Redesigning a minibinder for a PP2C domain protein

A tryptophan sits on a helix of our target, a protein phosphatase 2C domain-containing protein from Chromobacteriaceae. Facing its broad indole ring is a 64-residue minibinder with two helices. Every structure here is computed, and so is every verdict on whether a mutation strengthens, weakens or preserves binding; nothing is measured.

The target sequence: MLRVEFHASVPKELEQPELNEDALAIDEAAGRFAVSDGASTAYDSRIWANMLTARFLQSPVVNHEWVTALIREYRASYDFDQLSWIQQSGIEQGAFATLLAAEFQPERVELELLCVGDSLAVLVENGTALKTFPYSHAEQFDVDPTLLSTRSDANEFITASQFYSQHSTTWSLHNNSVVLLMTDALGKWLLEASVKDHSTLQQLLTIGSEEEFKQLVMTLRETKQIKVDDTTLVRLAFGVKV

The starting binder: SSRRERRVRRALRVILPFIAQFFERVDRRLREALDTGDFEEFFRFVREDFRDLAEYIERMLRRL

This is the structural model for those sequences.
Amino acid sequence: MLRVEFHASVPKELEQPELNEDALAIDEAAGRFAVSDGASTAYDSRIWANMLTARFLQSPVVNHEWVTALIREYRASYDFDQLSWIQQSGIEQGAFATLLAAEFQPERVELELLCVGDSLAVLVENGTALKTFPYSHAEQFDVDPTLLSTRSDANEFITASQFYSQHSTTWSLHNNSVVLLMTDALGKWLLEASVKDHSTLQQLLTIGSEEEFKQLVMTLRETKQIKVDDTTLVRLAFGVKV
Amino acid sequence: SSRRERRVRRALRVILPFIAQFFERVDRRLREALDTGDFEEFFRFVREDFRDLAEYIERMLRRL
């Protein structure tokens, strides 16, 4: 059984949590988990991020038809006659978001991961990071990521025959495996800091409350170790002998 | 300084299509005013549209 041991999100603007554009969706029974980071430079990306994560829980095979259907739902959610000109223009410019999605396969004891963008997954065993996905080095976060969009023309990469081979991986889980899912601010920090300081990973493994996570994030922001951005962590734990 | 400059540059790229749309709307309303002779209505619409644009840009820059 793969269980959510902990999750939390700290908004960029602490006093305006409604502006947080990170999205999280969880279905432990189905073994489906998704995190999305709405692009802050685009209009209305919070809604798109929430739609991406929710749709993955319902239908975990991300392909062109999947995205096209979600775009139609997104556009149908607006009453254009009630929108201002700036809102209409923003919707036409499109929303953009990442998707880091995971589906646990209990029969094989495997976690299937799909990543579009720059969120980070980490497999931890015996207190050490065994695998990371999609990145292994902090500087990889400095490249503009591929994003899923409400603009159909921005999603052509999904139709490529190599889409899944380039954007997915499968991890075998073992007794006491831990999987971390996180958005880019925390992911970059983890890869950068953990090279020289083992306690970096241990902090993320031991946090037990939203307040503890908030205090960590505030400290990292104040000491300029992470950029000030919506910051999300999910910790999944696997137990075989339950 | 340099990091803030890069963020501002990225924000301006996002804002640019909205600025372009604003000028398209100005052009359309001016053509209408030339047909009707009602330039006071034209100036009112342009001020309102510019106010909406300015409020959006300010909100975007605060999120940086």
């Amino acid at each position: 059984m793969l269980r959510v041991e902990f999750h939390a999100s700290v908004p960029k603007e602490l006093e305006q949590p409604e502006l947080n554009e990170d999205a999280l969706a969880i279905d432990e029974a189905a073994g489906r988990f998704a995190v999305s980071d709405g692009a802050s430079t685009a209009y209305d990306s919070r809604i798109w991020a929430n739609m991406l994560t929710a749709r993955f829980l319902q239908s975990p095979v991300v392909n062109h038809e999947w995205v096209t259907a979600l775009i139609r739902e997104y556009r149908a959610s607006y009453d254009f006659d009630q929108l201002s000109w700036i809102q209409q223009s923003g919707i036409e410019q499109g929303a953009f978001a990442t998707l880091l999605a995971a589906e646990f396969q209990p029969e094989r004891v495997e976690l299937e991961l799909l990543c579009v963008g720059d969120s980070l997954a980490v497999l931890v065993e015996n207190g050490t990071a065994l695998k990371t996905f999609p990145y292994s080095h902090a500087e990889q976060f400095d490249v503009d990521p591929t994003l899923l969009s409400t603009r159909s023309d921005a999603n052509e990469f999904i139709t490529a025959s190599q889409f899944y081979s380039q954007h997915s991986t499968t991890w075998s889980l073992h007794n006491n495996s831990v999987v971390l899912l996180m958005t880019d601010a925390l992911g970059k920090w983890l890869l950068e800091a953990s090279v020289k300081d083992h306690s970096t990973l241990q902090q993320l493994l031991t946090i037990g409350s939203e307040e503890e996570f908030k205090q960590l994030v505030m400290t990292l922001r104040e000491t300029k170790q992470i950029k000030v951005d919506d910051t999300t962590l999910v910790r999944l734990a696997f137990g075989v002998k339950v | 300084s340099s990091r803030r400059e890069r963020r501002v540059r990225r924000a301006l790229r996002v804002i640019l299509p909205f600025i372009a749309q604003f000028f398209e709307r100005v052009d359309r309303r001016l053509r209408e005013a030339l047909d009707t002779g009602d330039f006071e209505e034209f100036f009112r619409f342009v001020r309102e549209d510019f106010r909406d644009l300015a409020e959006y840009i300010e909100r975007m820059l605060r999120r940086l």

That tryptophan is the target's W85. At the start, binder residues F22 and R25 on the first helix and D49, D52 and L53 on the second all rest against it. Farther along, the binder's F18 and Y56 meet the target's I86, and V14 and M60 meet its T41. Each round mutates the best design so far, the incumbent, and is compared with it. Mutations are always in the binder.

Q: The binder's L53 lies against the target's W85, and its Y56 against Y43 and I86. Would L53I and Y56I together be predicted to help or hurt the interaction?

A: Hurt, and the starting design remains the incumbent. The variant has no reliable pose from which to read contacts. Isoleucine branches close to the backbone and suits a helix less well than leucine, so shape may be the trouble, but we cannot divide the blame between the mutations.

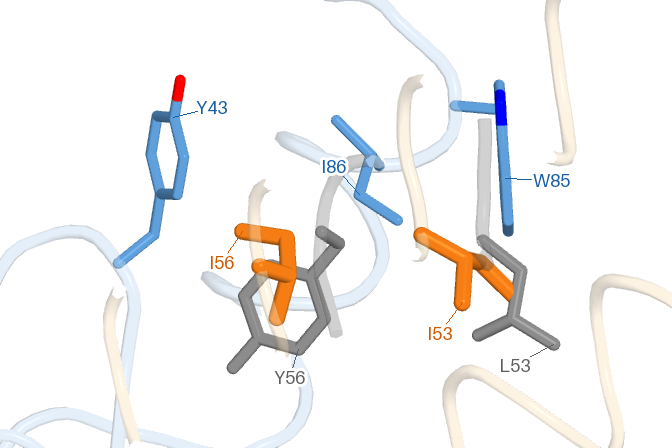
L53I and Y56I beside target Y43, W85 and I86, with old side chains in gray, new ones in orange and target residues in blue. These views use one predicted model apiece and draw its polar contacts as dashes; only those that persist from model to model count as bonds in the text.

Q: The binder's F22 also rests on W85. Which direction does the predicted affinity move with F22I?

A: Downward, so the mutation is dropped. Again the complex cannot be modelled with confidence. A flat phenyl ring can cover part of an indole, and the shorter, branched isoleucine is probably a poor substitute.

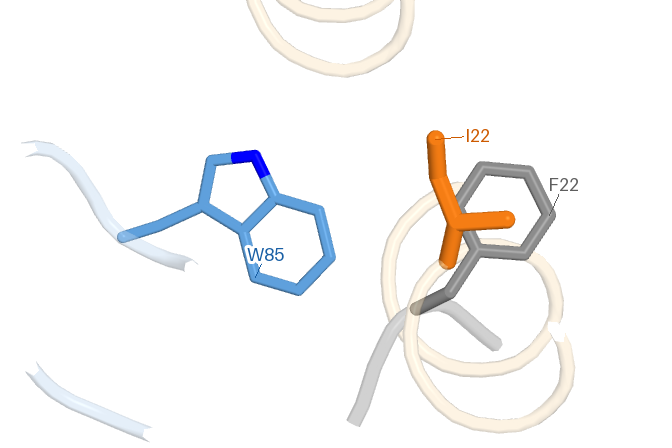
F22I beside target W85.

Q: One turn along the first helix, R25 leans on the same tryptophan. Does R25L make this a weaker binder in the model?

A: Not weaker, just about equivalent, and the incumbent stays. L25 still touches W85, and elsewhere the binder's R63 gains a salt bridge with the target's E13. A hydrocarbon surface seems to serve here about as well as arginine with its charge.

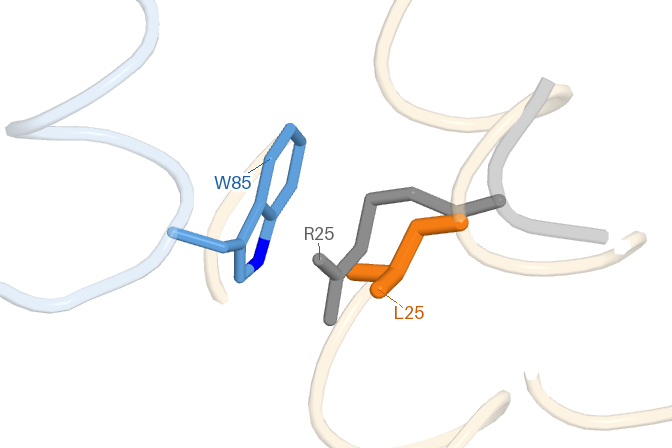
R25L beside target W85.

Q: Return to the binder's Y56, lying against target Y43 and I86. Is the prediction gain, loss or no change from Y56L?

A: No real change, so tyrosine stays. Leucine keeps I86 but no longer reaches Y43, while the binder's R3 comes to rest against the target's K227. The Y43 contact appears dispensable in this design.

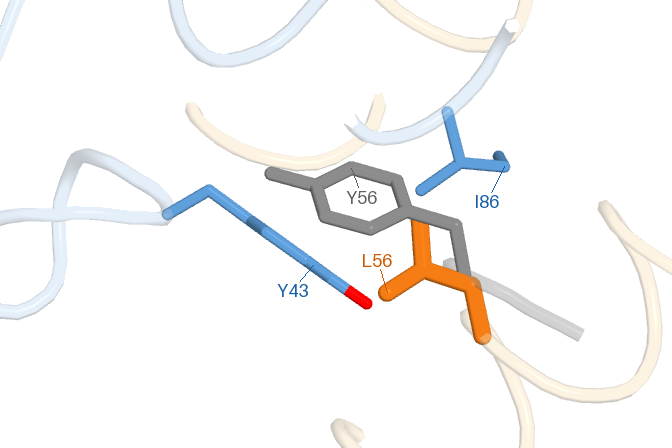
Y56L with target Y43 and I86.

Q: A11, on the binder's first helix, has no steady contact with the target. Does predicted binding survive A11I intact?

A: Yes, and it improves, giving us a new incumbent. I11 has no steady contact in this model either, although its neighbor R10 now lies against the target's T41. The larger side chain might adjust how the helix sits, but the contacts do not really explain the gain.

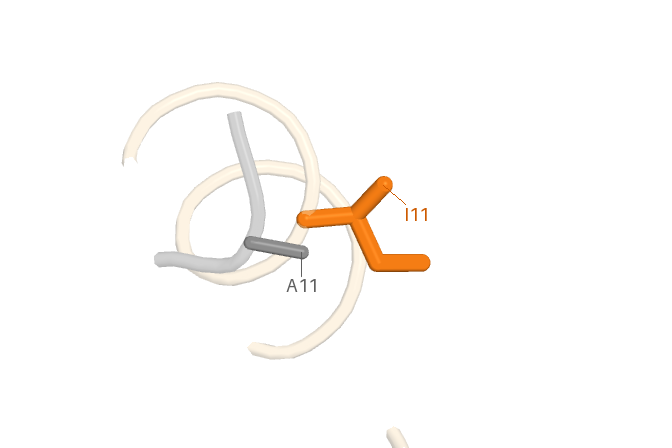
A11I, with no target residue near enough to draw.

Q: In this incumbent, Q21 touches the target's W85 and hydrogen-bonds to S89, while R62 only grazes K12. Would Q21K with R62K be expected to help or hurt?

A: Help, and both are carried forward. K21 keeps W85 but gives up the hydrogen bond, and K62 merely brushes the target's K12 and E13. A lysine at 21 could suit the nearby acidic E92 of the target, though no salt bridge appears at this stage. Neither mutation can claim the credit alone.

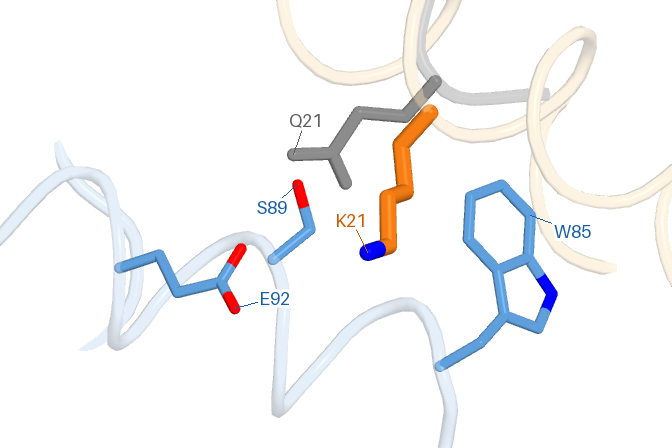
Q21K with target W85, S89 and E92.

Q: The binder's L53 sits against W85. Which way does the computed affinity move with L53E?

A: Sharply downward, and the incumbent holds. No trustworthy pose emerges. The likely reason is that a carboxylate must shed water to occupy this nonpolar spot, and an indole face offers little in return.

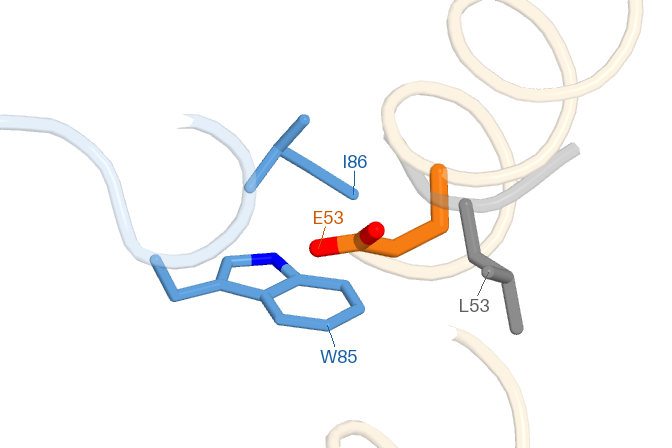
L53E, with the variant laid onto the earlier design's pose, beside target W85 and I86.

Q: R3, near the binder's N-terminus, has no lasting hold on the target. Is R3K predicted to make a weaker binder?

A: No, an equivalent one, and arginine is retained. K3 finds no steady partner either, though at the far end the binder's L64 picks up the target's S40. Trading one unengaged positive side chain for another apparently matters little.

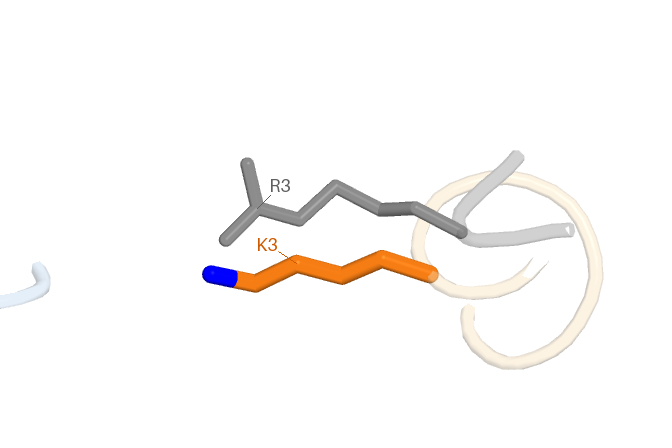
R3K, with no target residue close enough to show.

Q: The binder's R63 forms a salt bridge with the target's E21, makes a backbone hydrogen bond with K12, and both touches S40 and hydrogen-bonds to its backbone. Gain, loss or no change in predicted binding from R63K?

A: No change to speak of, so the incumbent stands. Lysine preserves the links to K12 and E21 and still touches S40, while its hydrogen bond goes to the backbone of the target's A42. L64 again picks up S40. Either long, positive side chain seems able to serve this polar pocket.

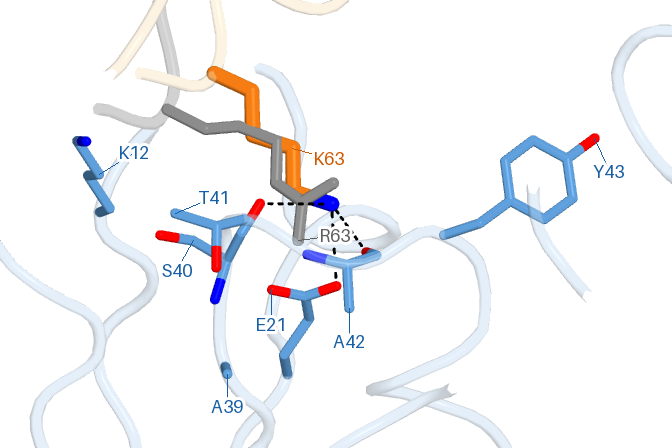
R63K among target K12, E21, S40, T41, A42 and Y43.

Q: Take the same R63, with its ties to K12, E21 and S40. Does modelled binding survive R63G intact?

A: No, it weakens, and the mutation is discarded. Glycine loses all those ties and only skims the target's E13. The binder's Y56 also loses Y43, its L64 loses T41, and its R3 ends up near the like-charged K224. Removing the side chain probably unmoors this end of the helix, and glycine's flexibility may add to the cost.

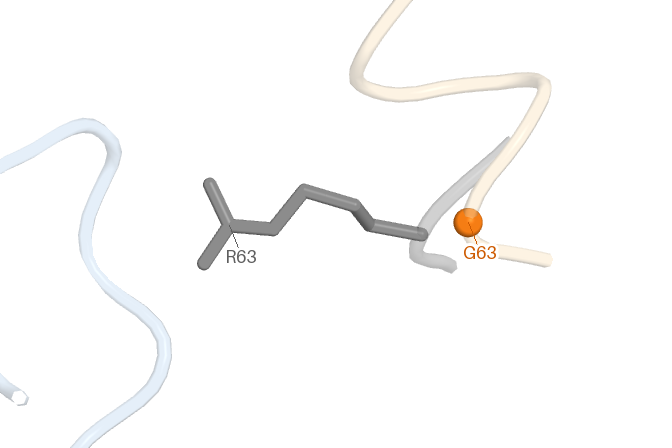
R63G, with the old binder laid onto the new pose and no target residue near enough to draw.

Q: P17, in the middle of the binder's first helix, touches the target's Q93. Would P17M help or hurt the predicted interaction?

A: Help, and this variant becomes the incumbent. M17 still touches Q93, so the interesting changes lie elsewhere. The binder's R3 now forms a salt bridge with the target's D118, hydrogen-bonds to the backbone of F141 and rests on D142. Meanwhile F18 lets go of the target's G90, and L64 of T41. Proline lacks the amide hydrogen that a helix needs, so replacing it plausibly changes the helix's course and brings its N-terminal end to these acidic residues.

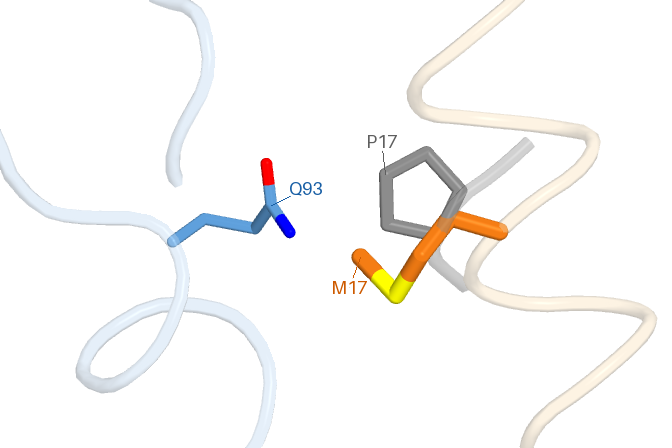
P17M beside target Q93.

Q: The binder's R7 has no regular partner on the target, and its D52 lies against W85. In which direction do R7Y and D52L together move the predicted affinity?

A: Upward, and both join the incumbent. Y7 hydrogen-bonds to the target's S40 and lies against T41, whereas L52 only lightly meets S84, W85 and I86. The binder's R10 gains contact with T41, and its D49 gains a backbone hydrogen bond with W85. Tyrosine's ring and hydroxyl suit a serine and threonine patch, and removing a negative charge beside the indole may also help, but the two effects are not separated.

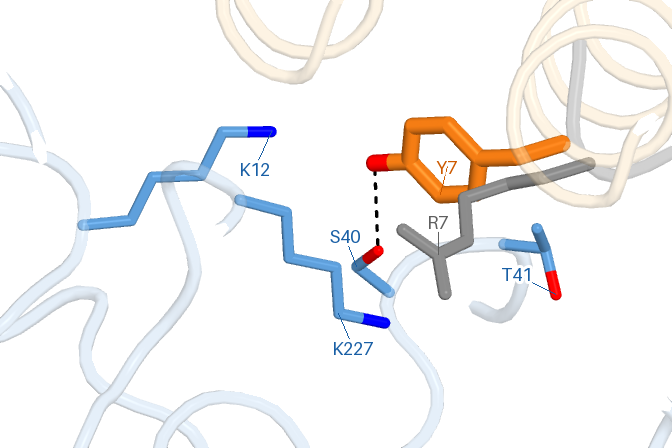
R7Y with target K12, S40, T41 and K227.

Q: F22 rests on the target's W85, and L64, at the binder's tip, scarcely reaches K12. Do F22Y and L64I make a weaker binder in the prediction?

A: Yes, a much weaker one, and neither is kept. The variant cannot be placed on the target with confidence. Position 22 is the natural suspect, since F22I also fares poorly and an added hydroxyl could crowd a snug nonpolar site. Still, L64I is not tested alone and cannot be cleared.

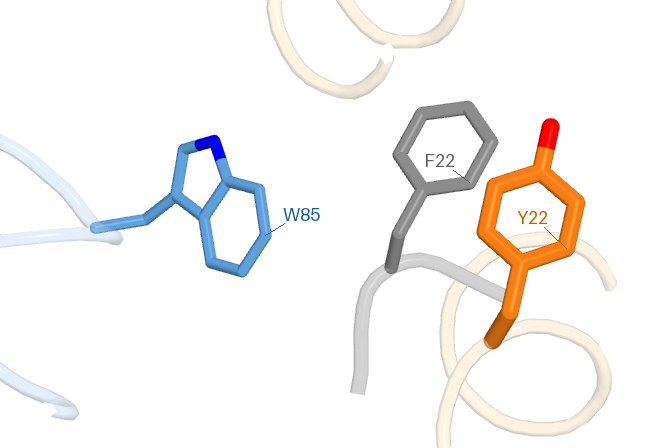
F22Y, with the variant laid onto the earlier design's pose, beside target W85.

Q: S2, in the binder's N-terminal loop, makes no steady target contact. Is gain, loss or no change expected from S2T?

A: No change, and serine stays. Threonine also stays clear of the target, so its extra methyl group presumably has nothing to act on.

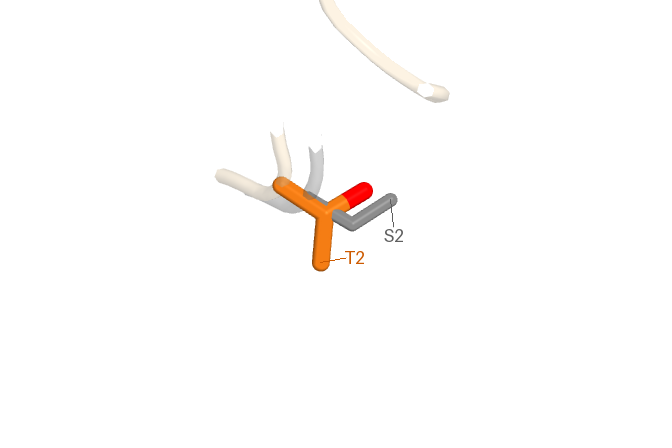
S2T, with no target residue in drawing range.

Q: The binder's Y56 still spans the target's Y43 and I86. Does computed binding come through Y56M intact?

A: No, it weakens, so we keep the incumbent. Methionine touches only I86, and the binder's R10 loses T41. Leucine also gives up Y43, in an earlier design, at no evident cost, so that loss is an incomplete explanation. Perhaps the more flexible methionine is harder to hold in place.

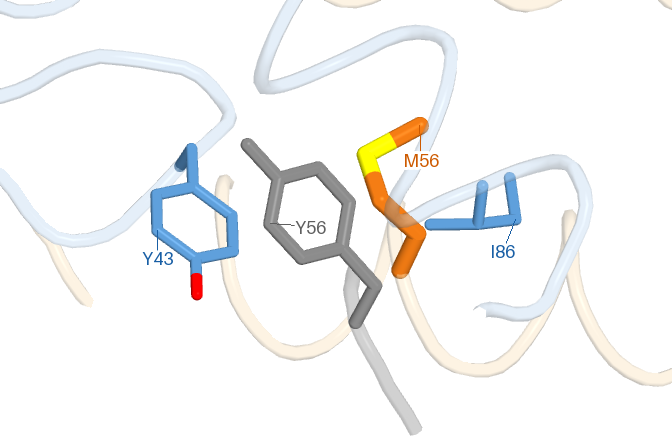
Y56M with target Y43 and I86.

Q: In the present incumbent, R63 retains its links to K12, E21 and S40 and also hydrogen-bonds to the backbone of the target's A42. Would R63K be predicted to help or hurt here?

A: Neither, really, and arginine remains. Lysine keeps everything except the A42 hydrogen bond. The same verdict in two backgrounds suggests that length and positive charge matter more than the exact set of hydrogen bonds.

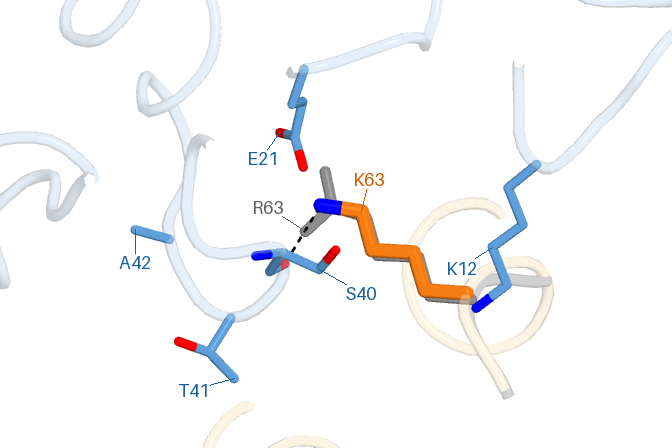
R63K among target K12, E21, S40, T41 and A42.

Q: Consider Y56 again, against target Y43 and I86. Where does the predicted affinity go with Y56F?

A: Nowhere much, and the incumbent is unchanged. Phenylalanine keeps I86 but not Y43. The binder's V14 gains the target's A42, while R10 loses T41 and R63 loses its salt bridge with E21. The hydroxyl seems optional. Since methionine loses the same Y43 and T41 contacts and does worse, side-chain shape is a likelier explanation of their difference than those losses.

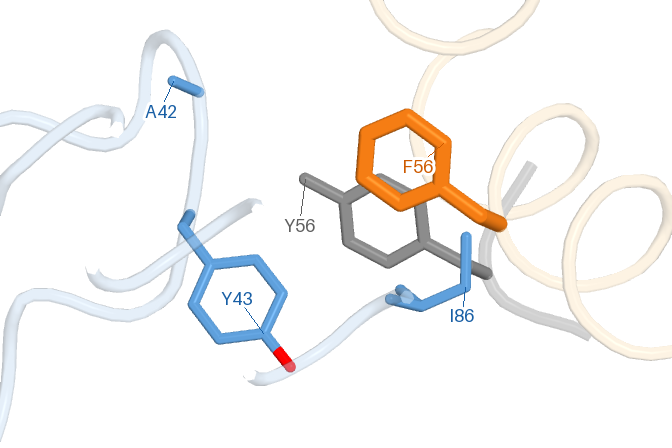
Y56F with target A42, Y43 and I86.

The best design overall carries R7Y, A11I, P17M, Q21K, D52L and R62K. It has a confidently modelled interface and is predicted to bind far better than the start.

Its sequence: SSRRERYVRRILRVILMFIAKFFERVDRRLREALDTGDFEEFFRFVREDFRLLAEYIERMLKRL

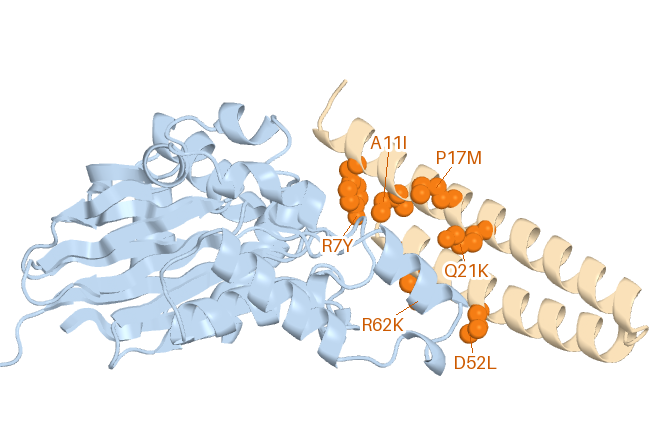
The whole final complex, with the target in pale blue, the binder in pale orange and side chains that differ from the start as orange spheres.

So what does this target want? The predictions favor a close, largely nonpolar fit around its W85, with phenylalanine at binder position 22 and leucine at 53. K21, R25 and D49 complete that surround, with K21 also reaching the target's E92 in the final model, and leucine is tolerated at 25. Beside it, F18 covers the target's I86, S89 and Q93, and position 56 meets I86 with tyrosine, phenylalanine or leucine.

They also favor methionine over proline at 17, and a first helix that brings Y7 and I11 to the target's T41, which I11 does touch in the final model. That helix offers arginines to an acidic patch: R3 pairs with the target's D118 and D184, and R6 and R10 with D144. At the binder's other end, position 63 wants arginine or lysine for the pocket formed by the target's K12, E21 and S40.

The predictions disfavor glutamate at 53, isoleucine at 22, methionine at 56 and glycine at 63, along with the pairs L53I with Y56I and F22Y with L64I. The computed gains come from the margins of the starting interface, in designs that leave F22 and L53 as they are.